The target is the RNA polymerase sigma-70 region 2 domain-containing protein from Nocardioides.

Target sequence: MPQMASGRAPVALRAVSGDERRHDELEHLLVRSGRGDVDAFTELYDHLAPRVFGLVTRLVPDPAASEAITCEAFVDAWRRSASYDPERCSATAWVLVVAHRLAVRAARA

Starting nanobody, numbered sequentially along the chain: QVQLVESGGGLVQPGGSLRLSCAASGSLFEYLSYGWYRQAPGKQRELVAHITSRGSTNYADSVKGRFTISRDNAKNTVYLQMNSLKPEDTAVYYCNESLYKPRGGVPDDGEPFNSWGQGTQVTVSS

Every structure and every binding effect described here was computed, the effects being judged in silico from a model's own view of the interface, and nothing was measured.

Computationally, the binder carrying isoleucine in place of Leu99 and glutamate in place of Tyr100 bound less favorably than the parent sequence, here the starting nanobody. Both positions lie in CDR3. In the parent, Leu99 rested against the target's Cys89, Ala93, Trp94 and Val97, while Tyr100 covered the target's Arg88 and Cys89. The new pose was too uncertain to read contacts from. Glutamate may have been a poor exchange because it gives up the aromatic ring, but the two mutations were not separated. The parent stayed unchanged.

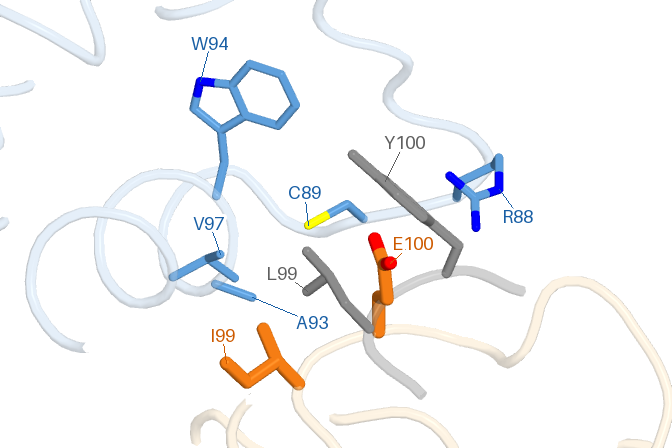
Isoleucine in place of Leu99 and glutamate in place of Tyr100, with the target's Arg88, Cys89, Ala93, Trp94 and Val97; old side chains are gray, new ones orange and target residues blue. In every panel, a dashed line is a polar contact in that particular model; a bond that most other predictions lack is treated as absent in the text.

With lysine in place of Arg54 and alanine in place of Tyr100 introduced, the predicted affinity of the binder for the target fell sharply. Arg54, in CDR2, had lain against the target's His23 and formed salt bridges with the target's Asp24 and Glu27. Lysine keeps the positive charge, whereas alanine removes nearly all of the Tyr100 side chain over Arg88 and Cys89, so the loss at Tyr100 is the likelier cause. That is an inference, since the model gave no dependable pose. Neither mutation was kept.

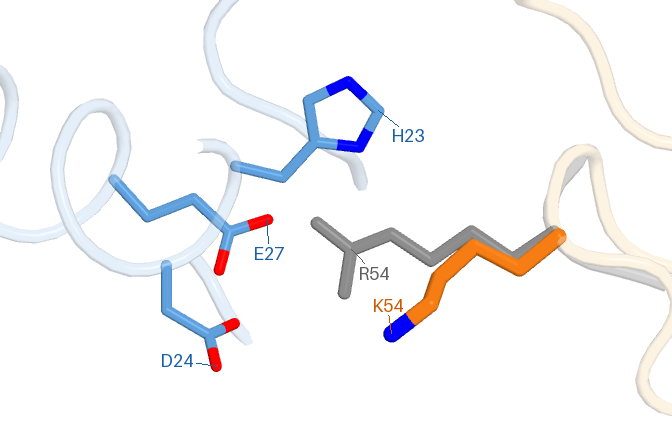
Lysine in place of Arg54, laid onto the earlier design's pose, with the target's His23, Asp24 and Glu27.

Predicted binding after proline replaced Arg103 was much worse than that of the parent sequence. This CDR3 arginine had packed along the target's Arg88, despite the two like charges lying close together. Proline is shorter and uncharged, so it probably could not replace the contact made by the long arginine side chain. The placement of the variant was uncertain, which leaves its actual contacts unknown. Arg103 was retained.

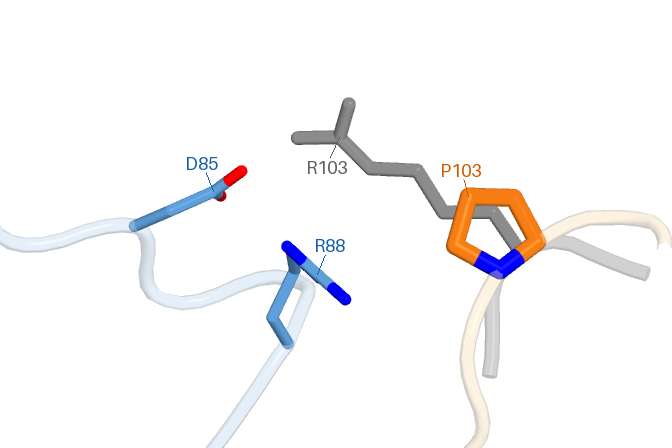
Proline in place of Arg103, laid onto the earlier design's pose, with the target's Asp85 and Arg88.

Computationally, the binder carrying leucine in place of Pro112 and tyrosine in place of Phe113 bound more favorably than the parent sequence. Pro112, late in CDR3, had made no lasting contact with the target. Leu112 packed on the target's Trp94 and Arg101, and its backbone formed a hydrogen bond to Arg101. Tyr113 kept the contact of Phe113 with the target's Val97 but lost the one with His100. Elsewhere, the binder's Gln1 gained a hydrogen bond to the target's Arg108, and Arg54 lost its salt bridge with Asp24. The new nonpolar contact of Leu112 plausibly helped, though the pair was tested only together. Both mutations were carried forward into a new parent.

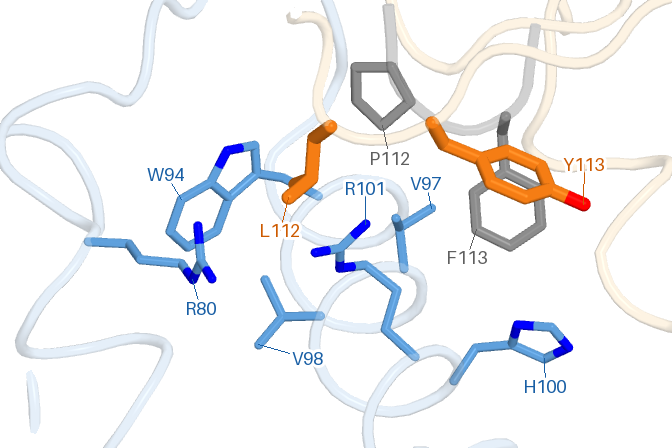
Leucine in place of Pro112 and tyrosine in place of Phe113, with the target's Arg80, Trp94, Val97, Val98, His100 and Arg101.

With leucine in place of Val106 introduced, the predicted affinity of the binder for the target held steady. This CDR3 position had no lasting contact with the target before or after the change, and one nonpolar side chain simply replaced another. The model did add a salt bridge between the binder's Asp108 and the target's Arg88, yet no clear benefit came with it. Val106 stayed in the parent.

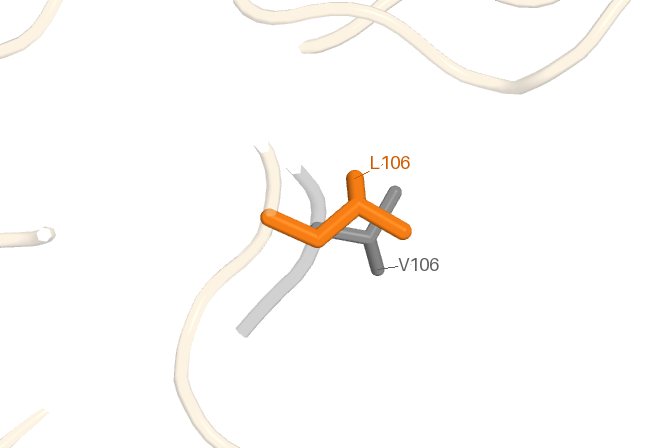
Leucine in place of Val106, with no target residue close enough to be drawn.

Predicted binding after glycine replaced Tyr31 and alanine replaced Leu99 was much worse than that of the parent sequence. Tyr31, in CDR1, had packed on the target's Thr92, Ala93 and Leu96, next to the surface covered by Leu99. Both mutations cut a large side chain down to little or nothing, and the likely result is a loss of buried nonpolar contact. The pose was not reliable, and the two effects cannot be divided. Tyr31 and Leu99 both remained.

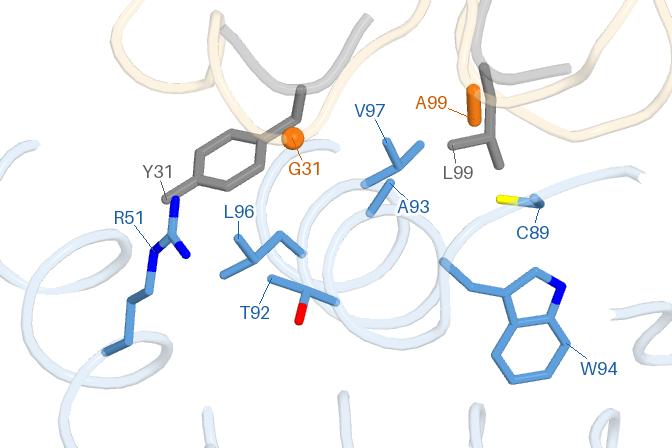
Alanine in place of Leu99 and glycine in place of Tyr31, with the target's Arg51, Cys89, Thr92, Ala93, Trp94, Leu96 and Val97.

Computationally, the binder carrying threonine in place of Arg54 bound about as well as the parent sequence. In this parent, Arg54 packed on the target's His23 and formed a hydrogen bond to it. Threonine is shorter and uncharged, and it made no lasting contact. The arginine's contacts therefore seem to add little to the predicted affinity in this setting. The mutation was not carried forward, so Arg54 stayed.

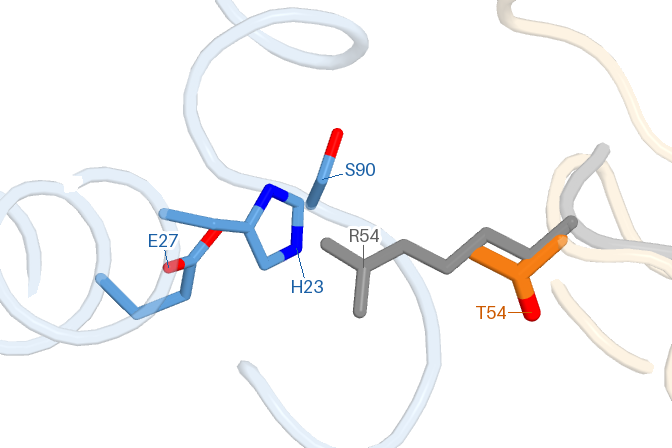
Threonine in place of Arg54, with the target's His23, Glu27 and Ser90.

With proline in place of Tyr100 introduced, the predicted affinity of the binder for the target dropped heavily. Proline still touched the target's Arg88 and Cys89, but the binder's neighboring Leu99 lost its contact with Trp94, and Gln1 lost its hydrogen bond to Arg108. Proline has neither the ring nor the hydroxyl of tyrosine, which may be why touching the same two residues was not enough. Tyr100 was kept.

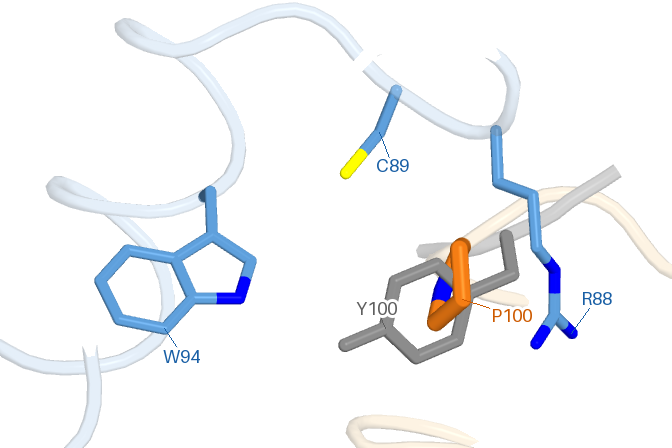
Proline in place of Tyr100, with the target's Arg88, Cys89 and Trp94.

Predicted binding after proline replaced Tyr100 and isoleucine replaced Leu112 was much worse than that of the parent sequence. Leu112 had packed on the target's Trp94 and Arg101, with its backbone hydrogen bonded to Arg101. Proline at position 100 had been costly by itself, so it may account for much of this result. What isoleucine contributed cannot be told, particularly as the pose was uncertain. The parent kept Tyr100 and Leu112.

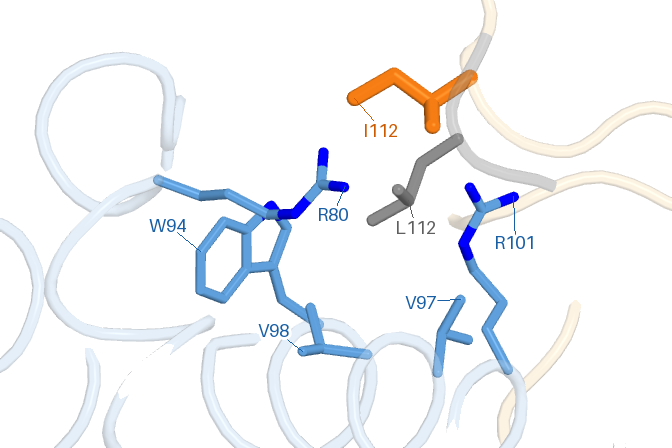
Isoleucine in place of Leu112, laid onto the earlier design's pose, with the target's Arg80, Trp94, Val97, Val98 and Arg101.

Computationally, the binder carrying valine in place of Ser27 and isoleucine in place of Leu99 bound far less favorably than the parent sequence. Ser27, in CDR1, had only grazed the target's Leu55, while Val27 packed on Leu55 and Arg58. Ile99 touched the same four target residues as Leu99. Farther along, however, Leu112 lost both its packing and its backbone hydrogen bond with Arg101, and the hydrogen bond from Gln1 to Arg108 disappeared. Those losses may explain the drop, although neither mutation can be singled out. Both were left behind.

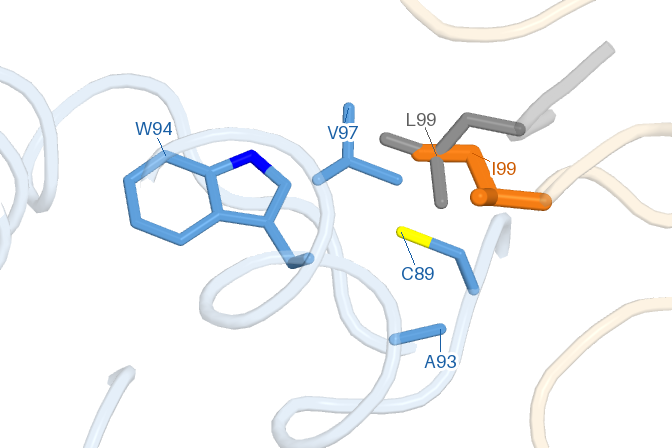
Isoleucine in place of Leu99, with the target's Cys89, Ala93, Trp94 and Val97.

With aspartate in place of Glu111 and aspartate in place of Leu112 introduced, the predicted affinity of the binder for the target fell. Glu111 had formed a salt bridge with the target's Arg88, and Asp111 made no lasting contact. Asp108 formed a salt bridge with Arg88 instead, Asp112 formed one with Arg101, and Tyr113 gained a hydrogen bond to His100. Gln1 lost its bond to Arg108. A likely cost was the exchange of nonpolar Leu112, which had packed on Trp94, for a charged side chain. The parent was unchanged.

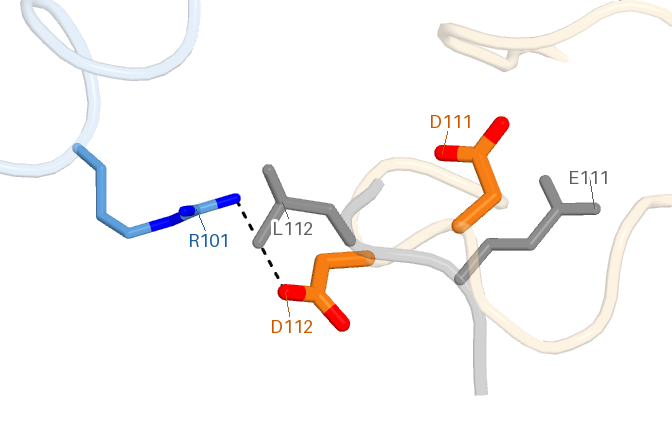
Aspartate in place of Leu112 and aspartate in place of Glu111, with the old binder laid onto the new pose and the target's Arg101 drawn.

Predicted binding after methionine replaced Tyr31 was much worse than that of the parent sequence. Methionine packed on the same target residues as tyrosine had, Thr92, Ala93 and Leu96, so the listed contacts do not explain the drop. Methionine is nonpolar and fairly long but lacks an aromatic ring and a hydroxyl, and one or both of these probably matter here. Tyr31 stayed in place.

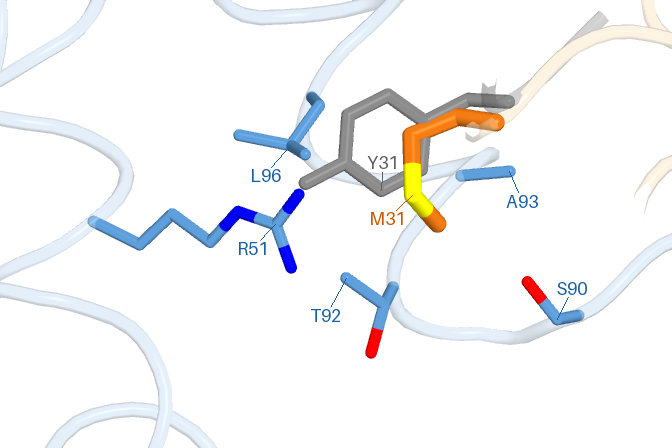
Methionine in place of Tyr31, with the target's Arg51, Ser90, Thr92, Ala93 and Leu96.

Computationally, the binder carrying phenylalanine in place of Leu28 bound far less favorably than the parent sequence. Leu28, in CDR1, had packed on the target's Leu55 and His100. Phenylalanine is also nonpolar but bulkier, and it may be too large for the space that leucine fills. The uncertain pose could not confirm this. Leu28 was retained.

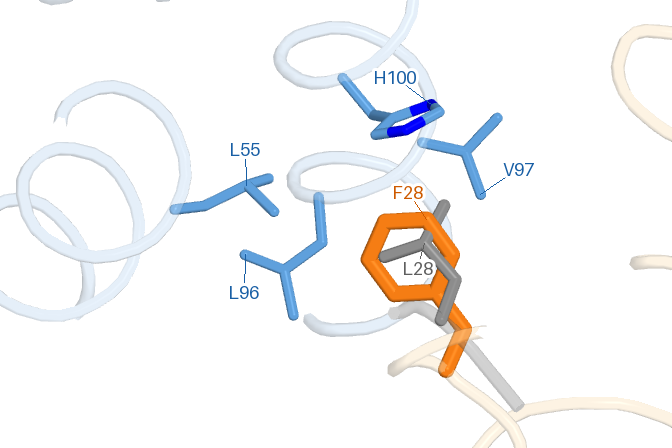
Phenylalanine in place of Leu28, with the target's Leu55, Leu96, Val97 and His100.

With aspartate in place of Leu112 and leucine in place of Tyr113 introduced, the predicted affinity of the binder for the target fell steeply. The parent had used Leu112 against Trp94 and Arg101, and Tyr113 against Val97. Aspartate again put a charge where a nonpolar side chain had met Trp94, a plausible source of loss. Leucine also removed the aromatic ring at position 113, and its share is unknown because the pose was unreliable. Neither mutation was kept.

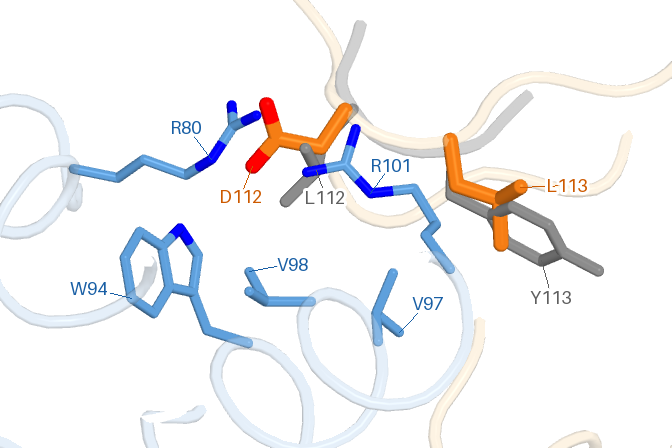
Aspartate in place of Leu112 and leucine in place of Tyr113, with the target's Arg80, Trp94, Val97, Val98 and Arg101.

Predicted binding after serine replaced Pro107 and aspartate replaced Glu111 was better than that of the parent sequence. Position 107, in CDR3, had no lasting contact with the target before or after. Asp111 lost the salt bridge that Glu111 had made with Arg88, but the binder's Asp108 formed one with the same arginine. Arg54 no longer packed on His23. The charge pairing was thus moved rather than lost, which does not by itself explain a gain, and the two mutations were not separated. Both entered the new parent.

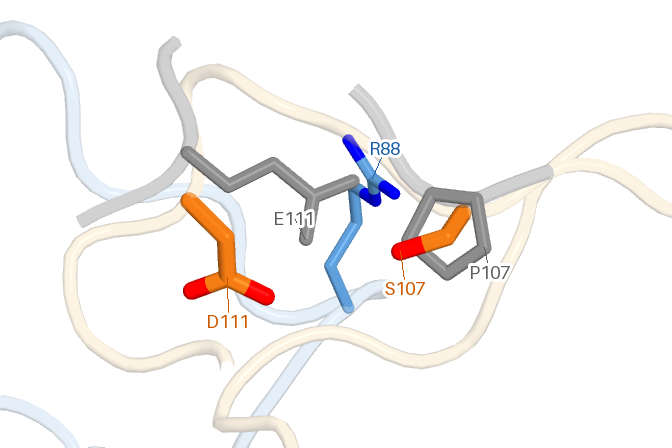
Aspartate in place of Glu111 and serine in place of Pro107, with the target's Arg88.

Computationally, the binder carrying phenylalanine in place of Tyr100 bound far less favorably than the parent sequence. Phenylalanine kept the aromatic ring and still packed on the target's Arg88 and Cys89. The two side chains differ only by the hydroxyl, so its loss is presumably what hurt, although the contacts do not show what the hydroxyl was doing. Tyr100 remained.

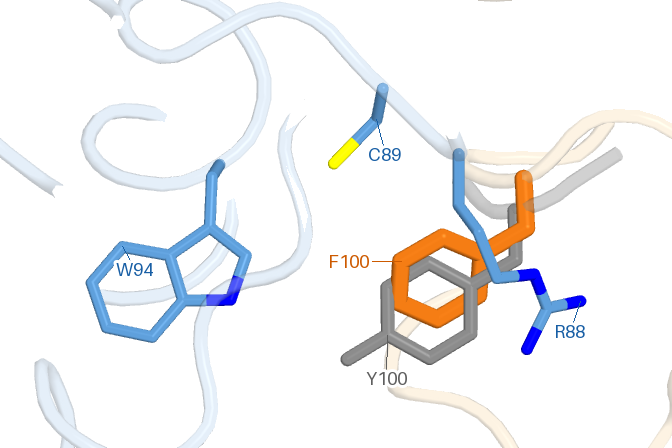
Phenylalanine in place of Tyr100, with the target's Arg88, Cys89 and Trp94.

With tyrosine in place of Leu32 and phenylalanine in place of Asp108 introduced, the predicted affinity of the binder for the target fell by a wide margin. Leu32, in CDR1, had made only slight contact with the target's Val97. Asp108 had both packed on Arg88 and formed a salt bridge with it. Phenylalanine carries no charge and cannot form that salt bridge, a likely part of the loss. The contribution of Tyr32 is unknown, and the pose was uncertain. Leu32 and Asp108 were kept.

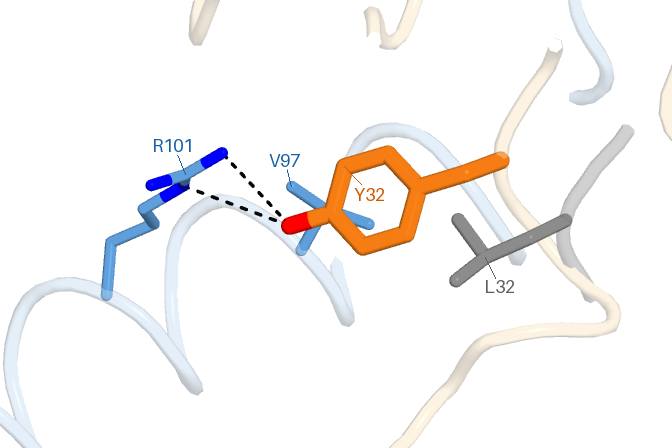
Tyrosine in place of Leu32, with the target's Val97 and Arg101.

Predicted binding after histidine replaced Tyr34 was better than that of the parent sequence. This CDR1 residue had no lasting contact with the target, and neither did its replacement. The contacts do not explain the gain. An indirect effect within the binder is possible, but nothing here demonstrates it. Histidine was carried forward.

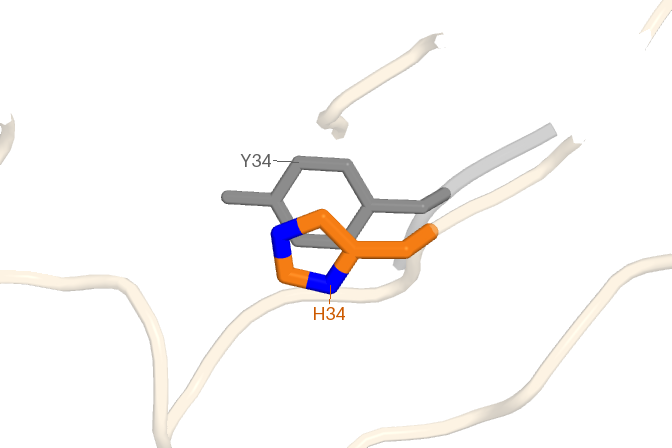
Histidine in place of Tyr34, with no target residue close enough to be drawn.

The best design overall was therefore the starting nanobody with His34, Ser107, Asp111, Leu112 and Tyr113, and it was predicted to bind far better than the start.

Final sequence: QVQLVESGGGLVQPGGSLRLSCAASGSLFEYLSHGWYRQAPGKQRELVAHITSRGSTNYADSVKGRFTISRDNAKNTVYLQMNSLKPEDTAVYYCNESLYKPRGGVSDDGDLYNSWGQGTQVTVSS

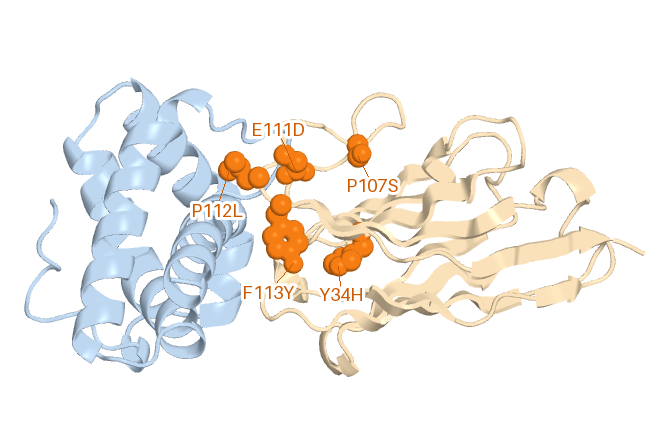
The whole final complex, with the target pale blue, the binder pale orange and the side chains that differ from the start shown as orange spheres.

For this target, the predictions favor a binder that sets nonpolar and aromatic side chains against the helix from Thr92 to Arg101 and pairs a negative charge with Arg88 in the loop before it. Tyr100 appears most demanding: glutamate and alanine did poorly in pairs, while proline and phenylalanine failed alone, so the whole tyrosine, hydroxyl included, is favored. Tyr31 should also stay, since methionine did not replace it despite similar contacts. Leucine is favored at position 28 over bulkier phenylalanine. It is the safer choice at position 99 too, though every change there was paired with another.

At position 112, leucine suits the surface formed by Trp94 and Arg101. Aspartate is best avoided there, even though it can pair with Arg101, but this also rests on paired mutations. Arg103 is worth keeping despite its closeness to Arg88, as proline was costly; in the final model it also forms a salt bridge with the target's Asp85. Asp108 can supply the negative charge facing Arg88, which leaves position 111 free to be aspartate. Arg54 looks more tolerant, because threonine cost little. Finally, residues that do not touch the target still deserve testing: histidine at position 34 improved the prediction without any contact to explain it.